# Substitutions in a nanobody directed at a phosphate transport regulator

The target was a phosphate transport regulator from Peptoclostridium, possibly a single domain of the full protein. The site lay on its helices, where hydrophobic side chains and exposed glycines were interspersed with charged residues. The binder was a nanobody (VHH), numbered here sequentially along its chain, as is the target.

Target sequence: MLSFFFKKDTKIRDLLMKHLDAVIECYTMFTDGLGRVWETESEEELVDIINRVSAAESNADGIRHKIIQELLSGALLPESRREILMVIEEVDKVANAAEDIIKRIVLECITIDTPYKSSVLLINEKTKGQLGLLRSTIDGMLSNLWEAYKKRDELIEIDTIEHEIDLIEFDLVRRIFKSDMELAEKMQLKSVVVEIAKVSNIVEDISDILERIMVSRKV

Starting nanobody: QVQLQESGGGLVQAGGSLRLSCAASGTVFEFFAMGWYRQAPGKQREWVAGIYSGGITEYADFVKGRFTISRDNAKNTVFLQMNSLKPEDTAVYYCNRLAFGGVLSDSPWGKGTQVTVSS

Structure prediction before any mutation:
Amino acid sequence: MLSFFFKKDTKIRDLLMKHLDAVIECYTMFTDGLGRVWETESEEELVDIINRVSAAESNADGIRHKIIQELLSGALLPESRREILMVIEEVDKVANAAEDIIKRIVLECITIDTPYKSSVLLINEKTKGQLGLLRSTIDGMLSNLWEAYKKRDELIEIDTIEHEIDLIEFDLVRRIFKSDMELAEKMQLKSVVVEIAKVSNIVEDISDILERIMVSRKV
Amino acid sequence: QVQLQESGGGLVQAGGSLRLSCAASGTVFEFFAMGWYRQAPGKQREWVAGIYSGGITEYADFVKGRFTISRDNAKNTVFLQMNSLKPEDTAVYYCNRLAFGGVLSDSPWGKGTQVTVSS
Repeated sequence: MLSFFFKKDTKIRDLLMKHLDAVIECYTMFTDGLGRVWETESEEELVDIINRVSAAESNADGIRHKIIQELLSGALLPESRREILMVIEEVDKVANAAEDIIKRIVLECITIDTPYKSSVLLINEKTKGQLGLLRSTIDGMLSNLWEAYKKRDELIEIDTIEHEIDLIEFDLVRRIFKSDMELAEKMQLKSVVVEIAKVSNIVEDISDILERIMVSRKV
Repeated sequence: QVQLQESGGGLVQAGGSLRLSCAASGTVFEFFAMGWYRQAPGKQREWVAGIYSGGITEYADFVKGRFTISRDNAKNTVFLQMNSLKPEDTAVYYCNRLAFGGVLSDSPWGKGTQVTVSS
């Protein structure tokens, strides 16, 4: 039986799912850590949060390198290798972004008041939803053509959620700039919010790559 | 595609209790924050309670202390335990993904479950 991406190589399939799961785990550690980083004054806890996210990012990156080594050994057809490289490169960016954001928040001693924090947490929850849909879509595509086509609604849903995130971001940034904070603080906080919301844009970029792969395989 | 089915509504006297259930079919329930909403006749749909993927809960002021939201990710189910019910709680209750404030979720809505509280 031919898979959507692969004809016979289940090792690459397992590694792809492991990489995606590792990236999702890294993002989850990031969001859990983000909930604590603004409330703790413990330097020990802050370092622990960064170390956990960094270790998860390193684990995901290690799996990506294993996939690249399997591709270099000639494991798949040339067009499948290119598609897989595009997907894992973009997926890995989610983990890199999470690590960069948490490090920046700690480095710059960024804090956020409760009314703004709730909006950030909701952005992150919706991004988790997108990652779940992405996982389901990739799993279907790795299974077979019929399962892949059943996942098209999930790609549309990823776009819908990105639109919801854009609305939350717009409202949040507007509230920040209407506040009594000093301009430097407003600009710093806005910049962090924009970076947090950009993770959703990375997920949408992956969704676009998957959609393009689906279209190219329909011939 | 998420499909939502609410149940557990009914007729109850003021001061009574009901437990609502929301079964989600489709995909990836555990990754989403979920909410309960209600719509009384002639009124706009309003948020009642929310539960995040990690289990953190939030409640509208008009139900705090009386309602409890919970979830069972293994069964793709969200619950709303409603105690000390008032006639004002009479509405069709819906579950859906948790949405930003005055912006309702774009995810499809279920049929809801009618809760009627008699005085």

All structures and effects on binding were computed, and are best read as plausible estimates, since none was measured.

In the starting model, binder V28, F31 and F32 in CDR1 covered the surface around target G129, G132 and L133. Binder A33 and the CDR2 residues Y52 and S53 gathered at target E125, while CDR3 reached target L122, K126 and the stretch from E157 to D171. Each variant was made from the running best, initially this design, and compared with it.

## F to L at position 31 and R to L at position 97

The predicted effect of F to L at position 31 with R to L at position 97 on target engagement was a large reduction. Binder F31 had rested on target G132 and hydrogen-bonded, backbone to backbone, with G129, while binder R97 had formed a salt bridge with target E157. Leucine offers neither a flat ring nor a charge, but the variant could not be placed reliably and the two losses could not be separated.

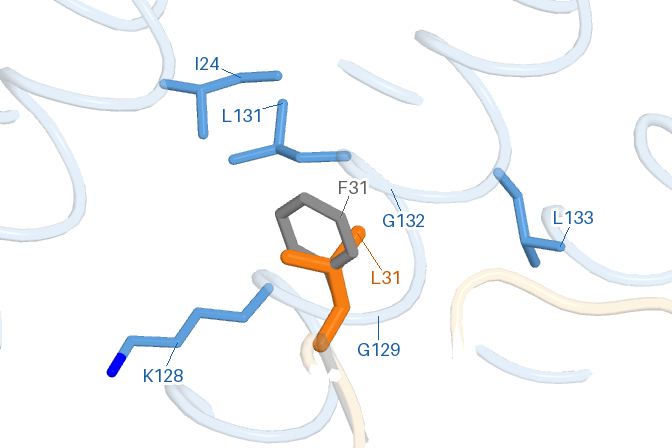
F to L at position 31, overlaid on the earlier pose near target K128, G129 and G132, with the old side chain gray, the new one orange and target residues blue. Only one of the repeated predictions is pictured each time, with dashes for its possible hydrogen bonds; the text goes by what most predictions agree on, which may be fewer bonds.

## V to S at position 28

According to the structural model, V to S at position 28 left binding essentially unaffected. The valine had lain against target G132 and L133. Serine gave up L133 but stayed on G132 and hydrogen-bonded to its backbone, plausibly an even exchange. The starting design was retained.

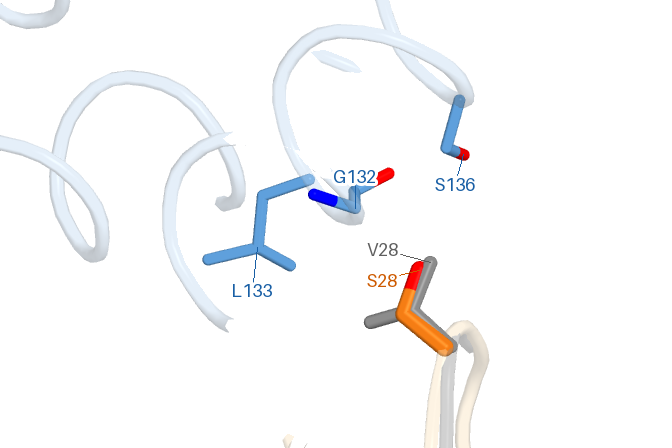
V to S at position 28, with target G132, L133 and S136.

## D to F at position 106

Relative to the running best, D to F at position 106 made the nanobody a better predicted binder. The CDR3 aspartate had touched target T160 and placed its negative charge near that of E164. Phenylalanine kept the T160 contact and a backbone hydrogen bond to E164, and added packing against H163, E164 and L167. Relief of repulsion and wider nonpolar contact probably both contributed. This variant became the running best.

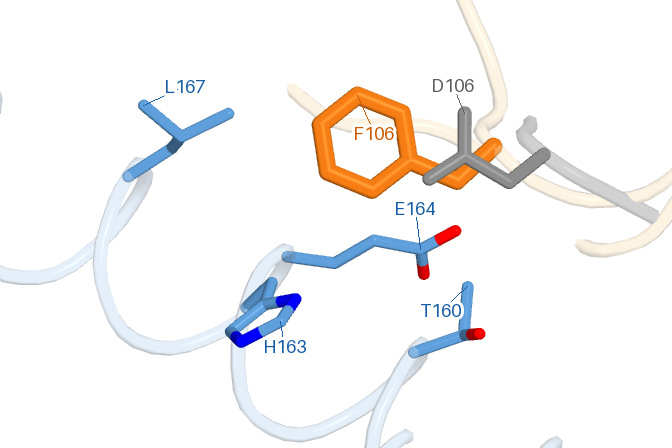
D to F at position 106, with target T160, H163, E164 and L167.

## F to Y at position 32

The computed effect of F to Y at position 32 on binding was a large reduction. Binder F32 had sat against target G129, L133 and I161, and the variant yielded no dependable pose. The added hydroxyl may have lacked room or a polar partner on this hydrophobic patch.

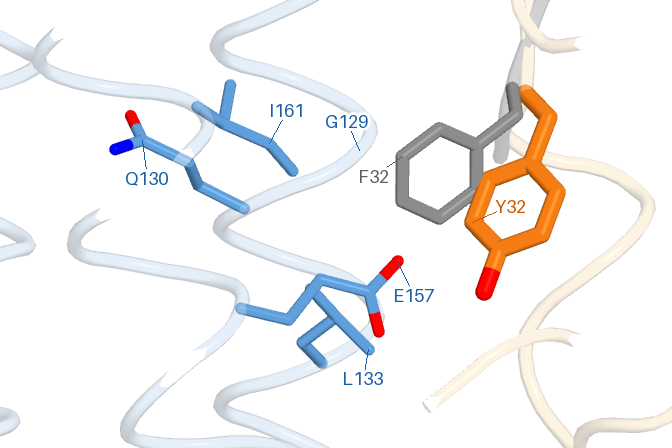
F to Y at position 32, overlaid on the earlier pose near target G129, L133 and I161.

## G to D at position 102 and L to I at position 104

With G to D at position 102 and L to I at position 104, predicted binding held steady. Neither CDR3 position had made lasting contact with the target, and afterwards only binder I104 brushed target E164. Both apparently lay at the margin of the interface, and neither substitution was kept.

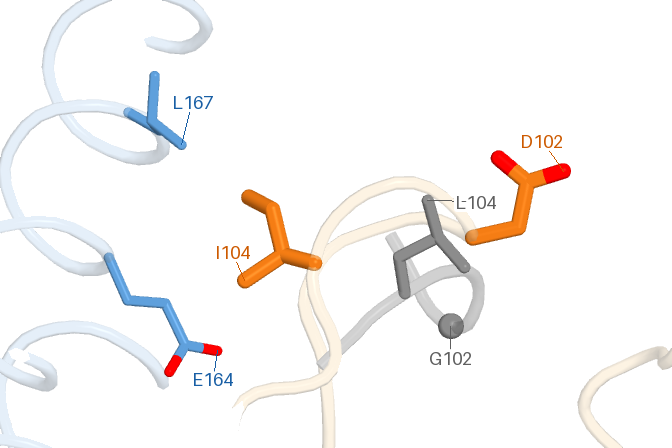
G to D at position 102 and L to I at position 104, with target E164 and L167.

## T to N at position 27 and V to I at position 28

T to N at position 27 with V to I at position 28 reduced modelled target engagement. Binder residue 27 grazed target S136 before and after, whereas I28 kept target L133 but left G132. Binder F32 also lost target I161, and binder A33 lost target E125. The bulkier pair may have nudged CDR1 out of place, although neither substitution was tested alone.

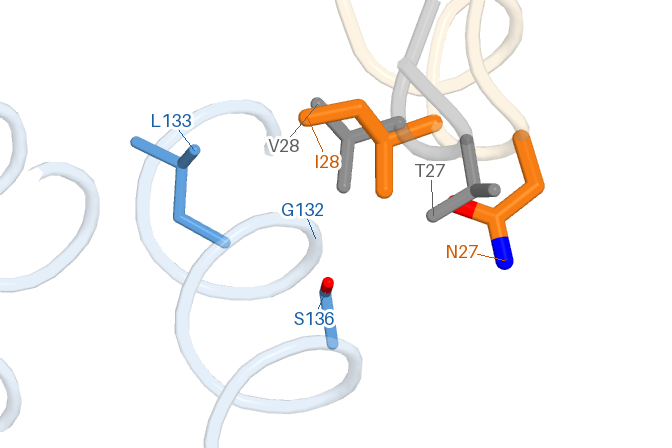
T to N at position 27 and V to I at position 28, with target G132, L133 and S136.

## R to G at position 97

According to the model, R to G at position 97 greatly decreased binding. Glycine could not replace the salt bridge to target E157, and no reliable complex emerged. Added loop flexibility may have contributed, but the earlier leucine variant also lacked this charge, suggesting that the ion pair helped anchor CDR3.

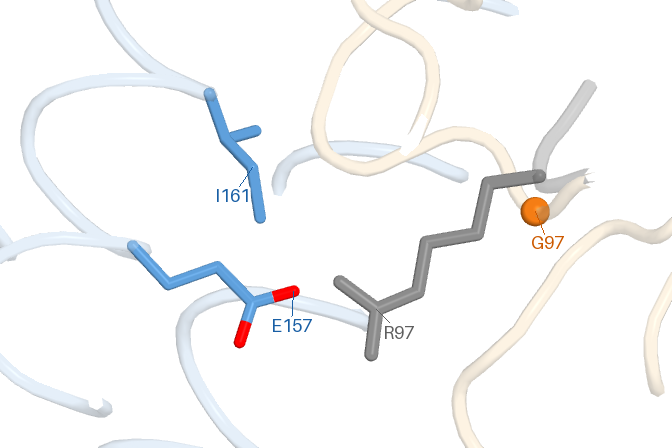
R to G at position 97, overlaid on the earlier pose near target E157 and I161.

## T to S at position 27 and F to Q at position 31

T to S at position 27 with F to Q at position 31 gave a much poorer predicted binder. Binder S27 hydrogen-bonded to target E154, but Q31 only skimmed target E125, K128 and G129, without the ring's hold on G132. The pose shifted: binder R97 gained target I161 and a salt bridge to E164, binder F100 exchanged target I168 and D171 for S118, and binder A33 left target E125. These new contacts apparently did not make up for the original arrangement.

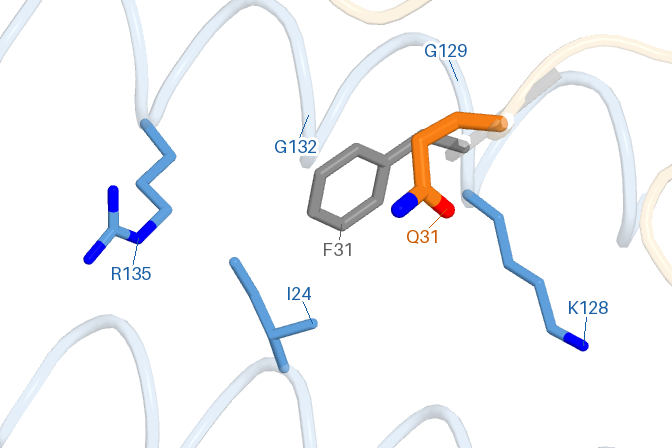
F to Q at position 31, with target K128, G129, G132 and R135.

## F to L at position 31 and Y to Q at position 52

The effect of F to L at position 31 with Y to Q at position 52 was a large reduction in expected binding. The variant removed the binder rings that had covered target G132 and target L121 and E125, respectively, and its placement was uncertain. Lost aromatic surface was a plausible cause, but could not be assigned to either position.

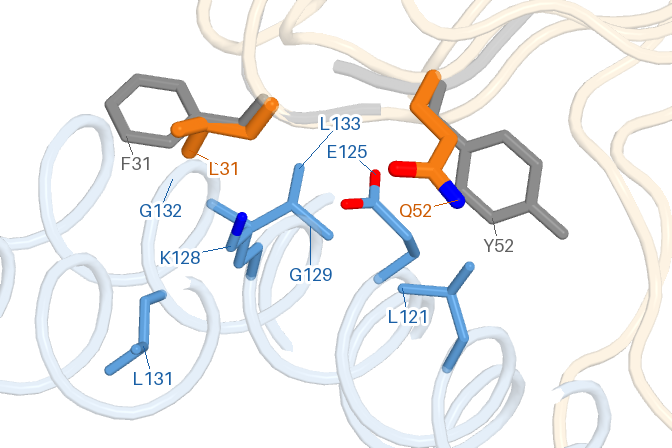
F to L at position 31 and Y to Q at position 52, overlaid on the earlier pose near target L121, E125, G129 and G132.

## L to F at position 98

After L to F at position 98, predicted binding worsened sharply. In the running best, the leucine touched target L122 and its backbone hydrogen-bonded to K126. Phenylalanine made no lasting contact, while binder A33 lost target E125 and binder F100 lost target D171. The ring was probably too bulky to sit where the leucine had.

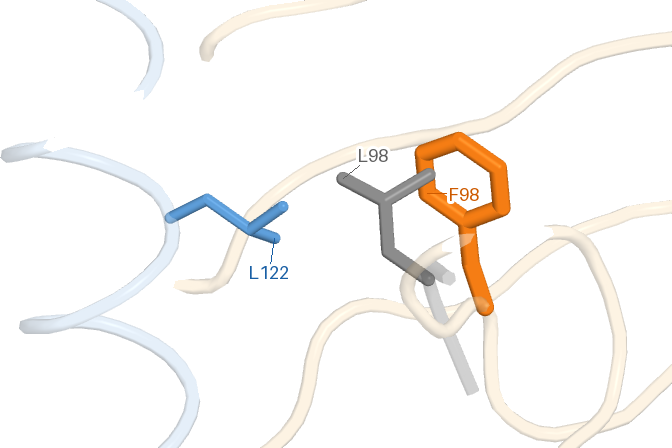
L to F at position 98, with target L122.

## V to M at position 28

V to M at position 28 strongly reduced computed target engagement. Methionine stayed on target G132 but exchanged L133 for S136, and binder F31 gained target K128. These modest changes did not explain so large a loss, particularly as serine had left L133 without penalty. Taken together, the variants suggested that position 28 suited short side chains.

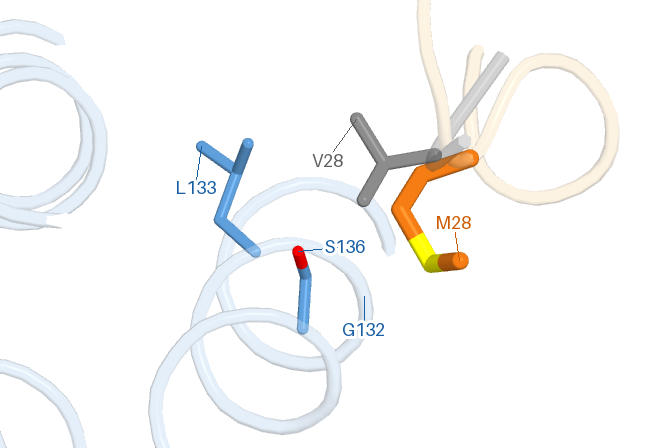
V to M at position 28, with target G132, L133 and S136.

## G to D at position 102

In the model, G to D at position 102 alone left binding about the same. Neither residue held a contact with the target, consistent with the earlier paired variant. The running best was unchanged.

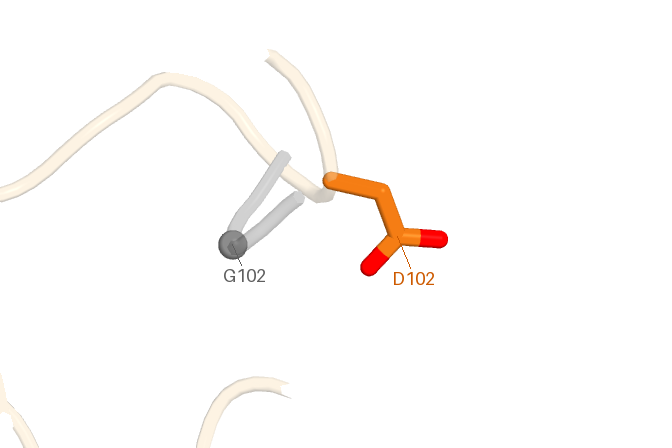
G to D at position 102, with the old binder overlaid on the new pose and no target residue near enough to draw.

## L to D at position 98 and F to L at position 100

L to D at position 98 with F to L at position 100 made the nanobody a far better predicted binder. Binder D98 traded target L122 and the backbone hydrogen bond for packing and a salt bridge with target K126, despite lying near the like-charged E164. Binder L100 kept target L122 and exchanged I168 and D171 for E125. Elsewhere, binder F31 gained target K128, and binder F106 gained target K126 while leaving T160.

CDR3 thus appeared to settle around the target lysine, with an acid meeting its charge and nonpolar groups alongside. The gain belonged to the pair, which was carried forward as the running best.

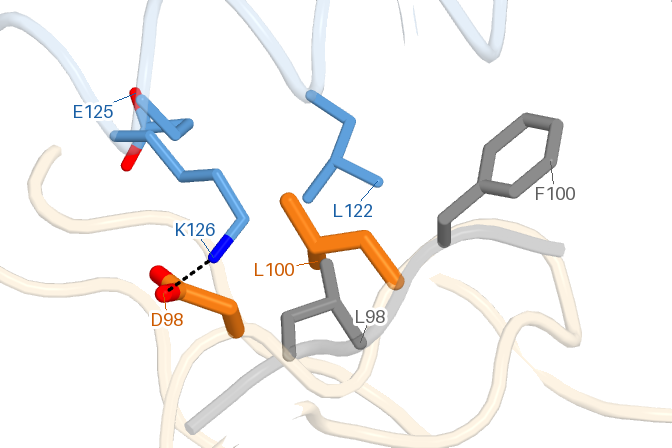
L to D at position 98 and F to L at position 100, with the old binder overlaid on the new pose near target L122, E125 and K126.

## F to Y at position 31 and G to P at position 101

The modelled effect of F to Y at position 31 with G to P at position 101 was a large reduction in binding. Binder Y31 kept the phenylalanine's contacts with target K128 and G132. Position 101, previously clear of the target, now grazed S118, and binder L100 lost target E125. Proline may have constrained CDR3 unfavorably, though a cost from the tyrosine hydroxyl could not be excluded.

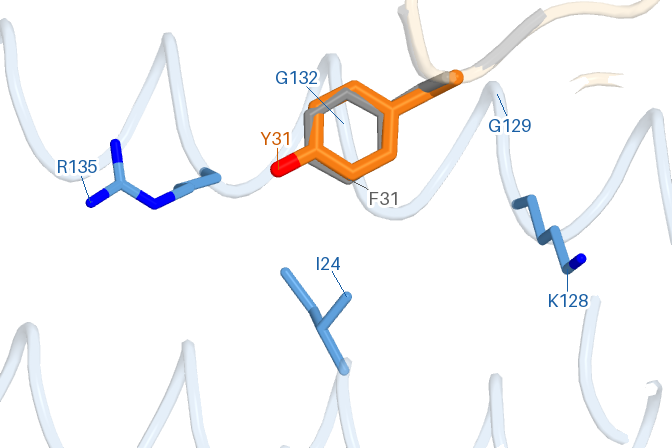
F to Y at position 31, with target K128, G129, G132 and R135.

## F to T at position 32

With F to T at position 32, predicted binding worsened greatly, and no trustworthy pose was obtained. Threonine was probably too short and polar to span target G129, L133 and I161. Together with the tyrosine result, this suggested a patch that needed a large, wholly nonpolar side chain.

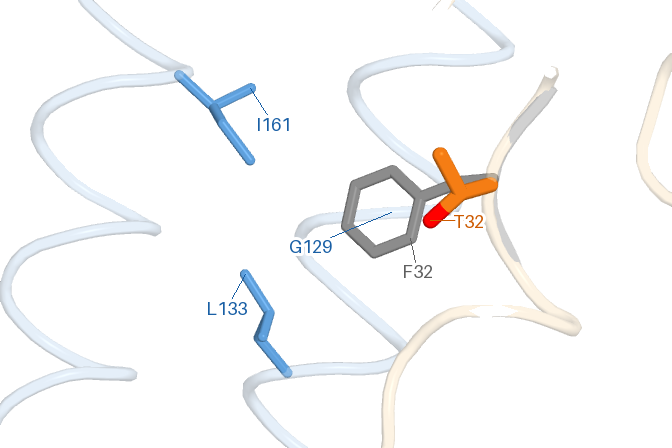
F to T at position 32, overlaid on the earlier pose near target G129, L133 and I161.

## D to E at position 98 and V to Y at position 103

D to E at position 98 with V to Y at position 103 markedly reduced predicted target engagement. Binder E98 preserved the salt bridge to target K126 and remained near E164. Binder Y103, unlike the valine, reached the target, hydrogen-bonding to S119 and touching L122. The contacts did not account for the decline, and showed that a larger interface need not be a more favorable one.

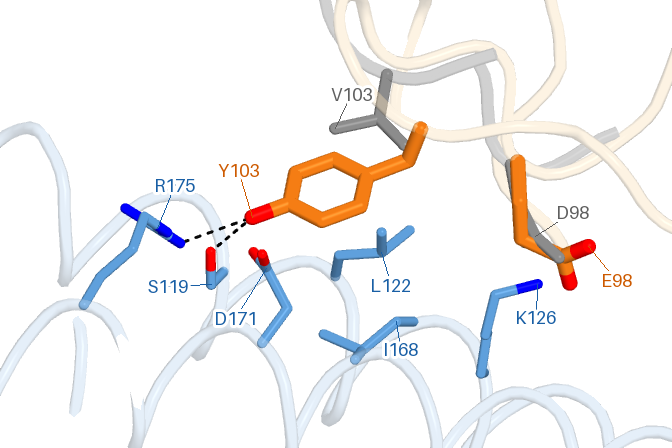
D to E at position 98 and V to Y at position 103, with target S119, L122 and K126.

## D to S at position 98

According to the model, D to S at position 98 greatly decreased binding. Serine lost the packing and salt bridge with target K126, and binder L100 left target E125, although binder L104 gained target I168. This single substitution suggested that the aspartate's pairing with the lysine outweighed any repulsion from E164.

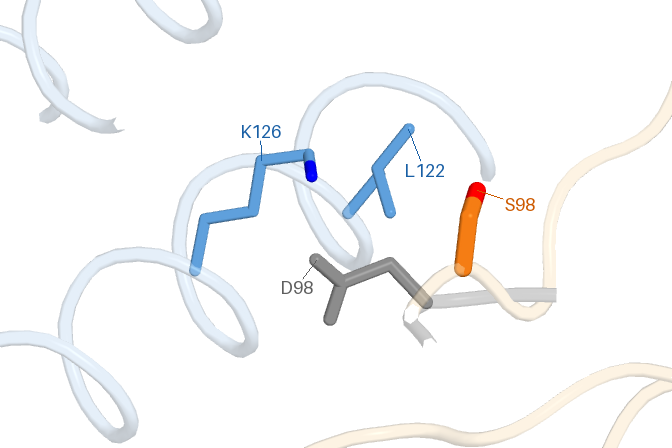
D to S at position 98, with target L122 and K126.

## S to N at position 53 and L to V at position 100

S to N at position 53 with L to V at position 100 produced a much poorer predicted binder. Binder S53 had hydrogen-bonded to target E125 through both backbone and side chain, whereas N53 only brushed E125 and K128. The shorter binder V100 lost target E125 and scarcely reached L122. Both substitutions loosened contact around the same glutamate, and either could have caused the loss.

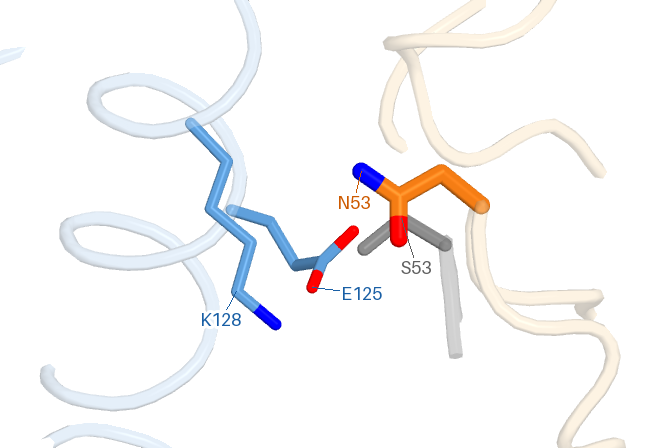
S to N at position 53, with target E125 and K128.

## The final design

The best design overall carried L to D at position 98, F to L at position 100 and D to F at position 106, all in CDR3. It was predicted to bind far better than the starting nanobody, with a confidently modelled interface.

Final sequence: QVQLQESGGGLVQAGGSLRLSCAASGTVFEFFAMGWYRQAPGKQREWVAGIYSGGITEYADFVKGRFTISRDNAKNTVFLQMNSLKPEDTAVYYCNRDALGGVLSFSPWGKGTQVTVSS

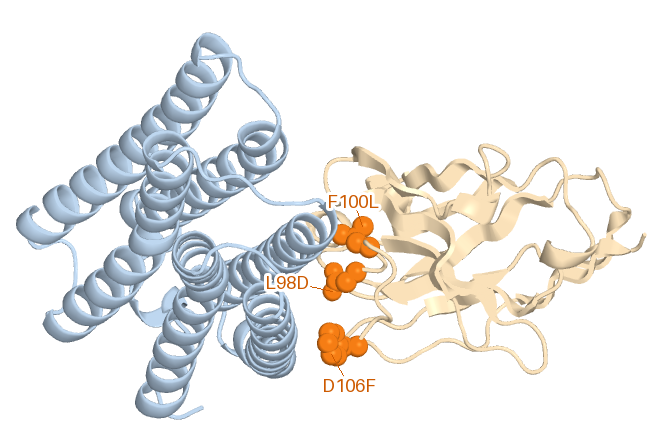
The final complex, with the target pale blue, the binder pale orange and the side chains that differ from the start as orange spheres.

## What the target wants from a binder

The predictions favored nonpolar cover on the helices, supported by complementary charges. The clearest evidence was for binder F32 on target G129, L133 and I161, binder R97 opposite target E157, and binder D98 opposite target K126. Binder position 106 favored phenylalanine over aspartate, and its ring finally lay against target K126, E164, L167 and I168.

Other preferences rested on paired substitutions and were less certain. They were binder F31 over target K128 and G132, binder Y52 on target L121 and E125, binder S53 hydrogen-bonding to E125, and binder L100 spanning target L122 and E125. Binder position 28 accepted a short valine or serine, while position 102 was indifferent to aspartate.

The predictions disfavored longer side chains at binder position 28, hydroxyl-bearing replacements at 32, loss of charge at 97 or 98, a bulky ring at 98, and an acid at 106 beside target E164.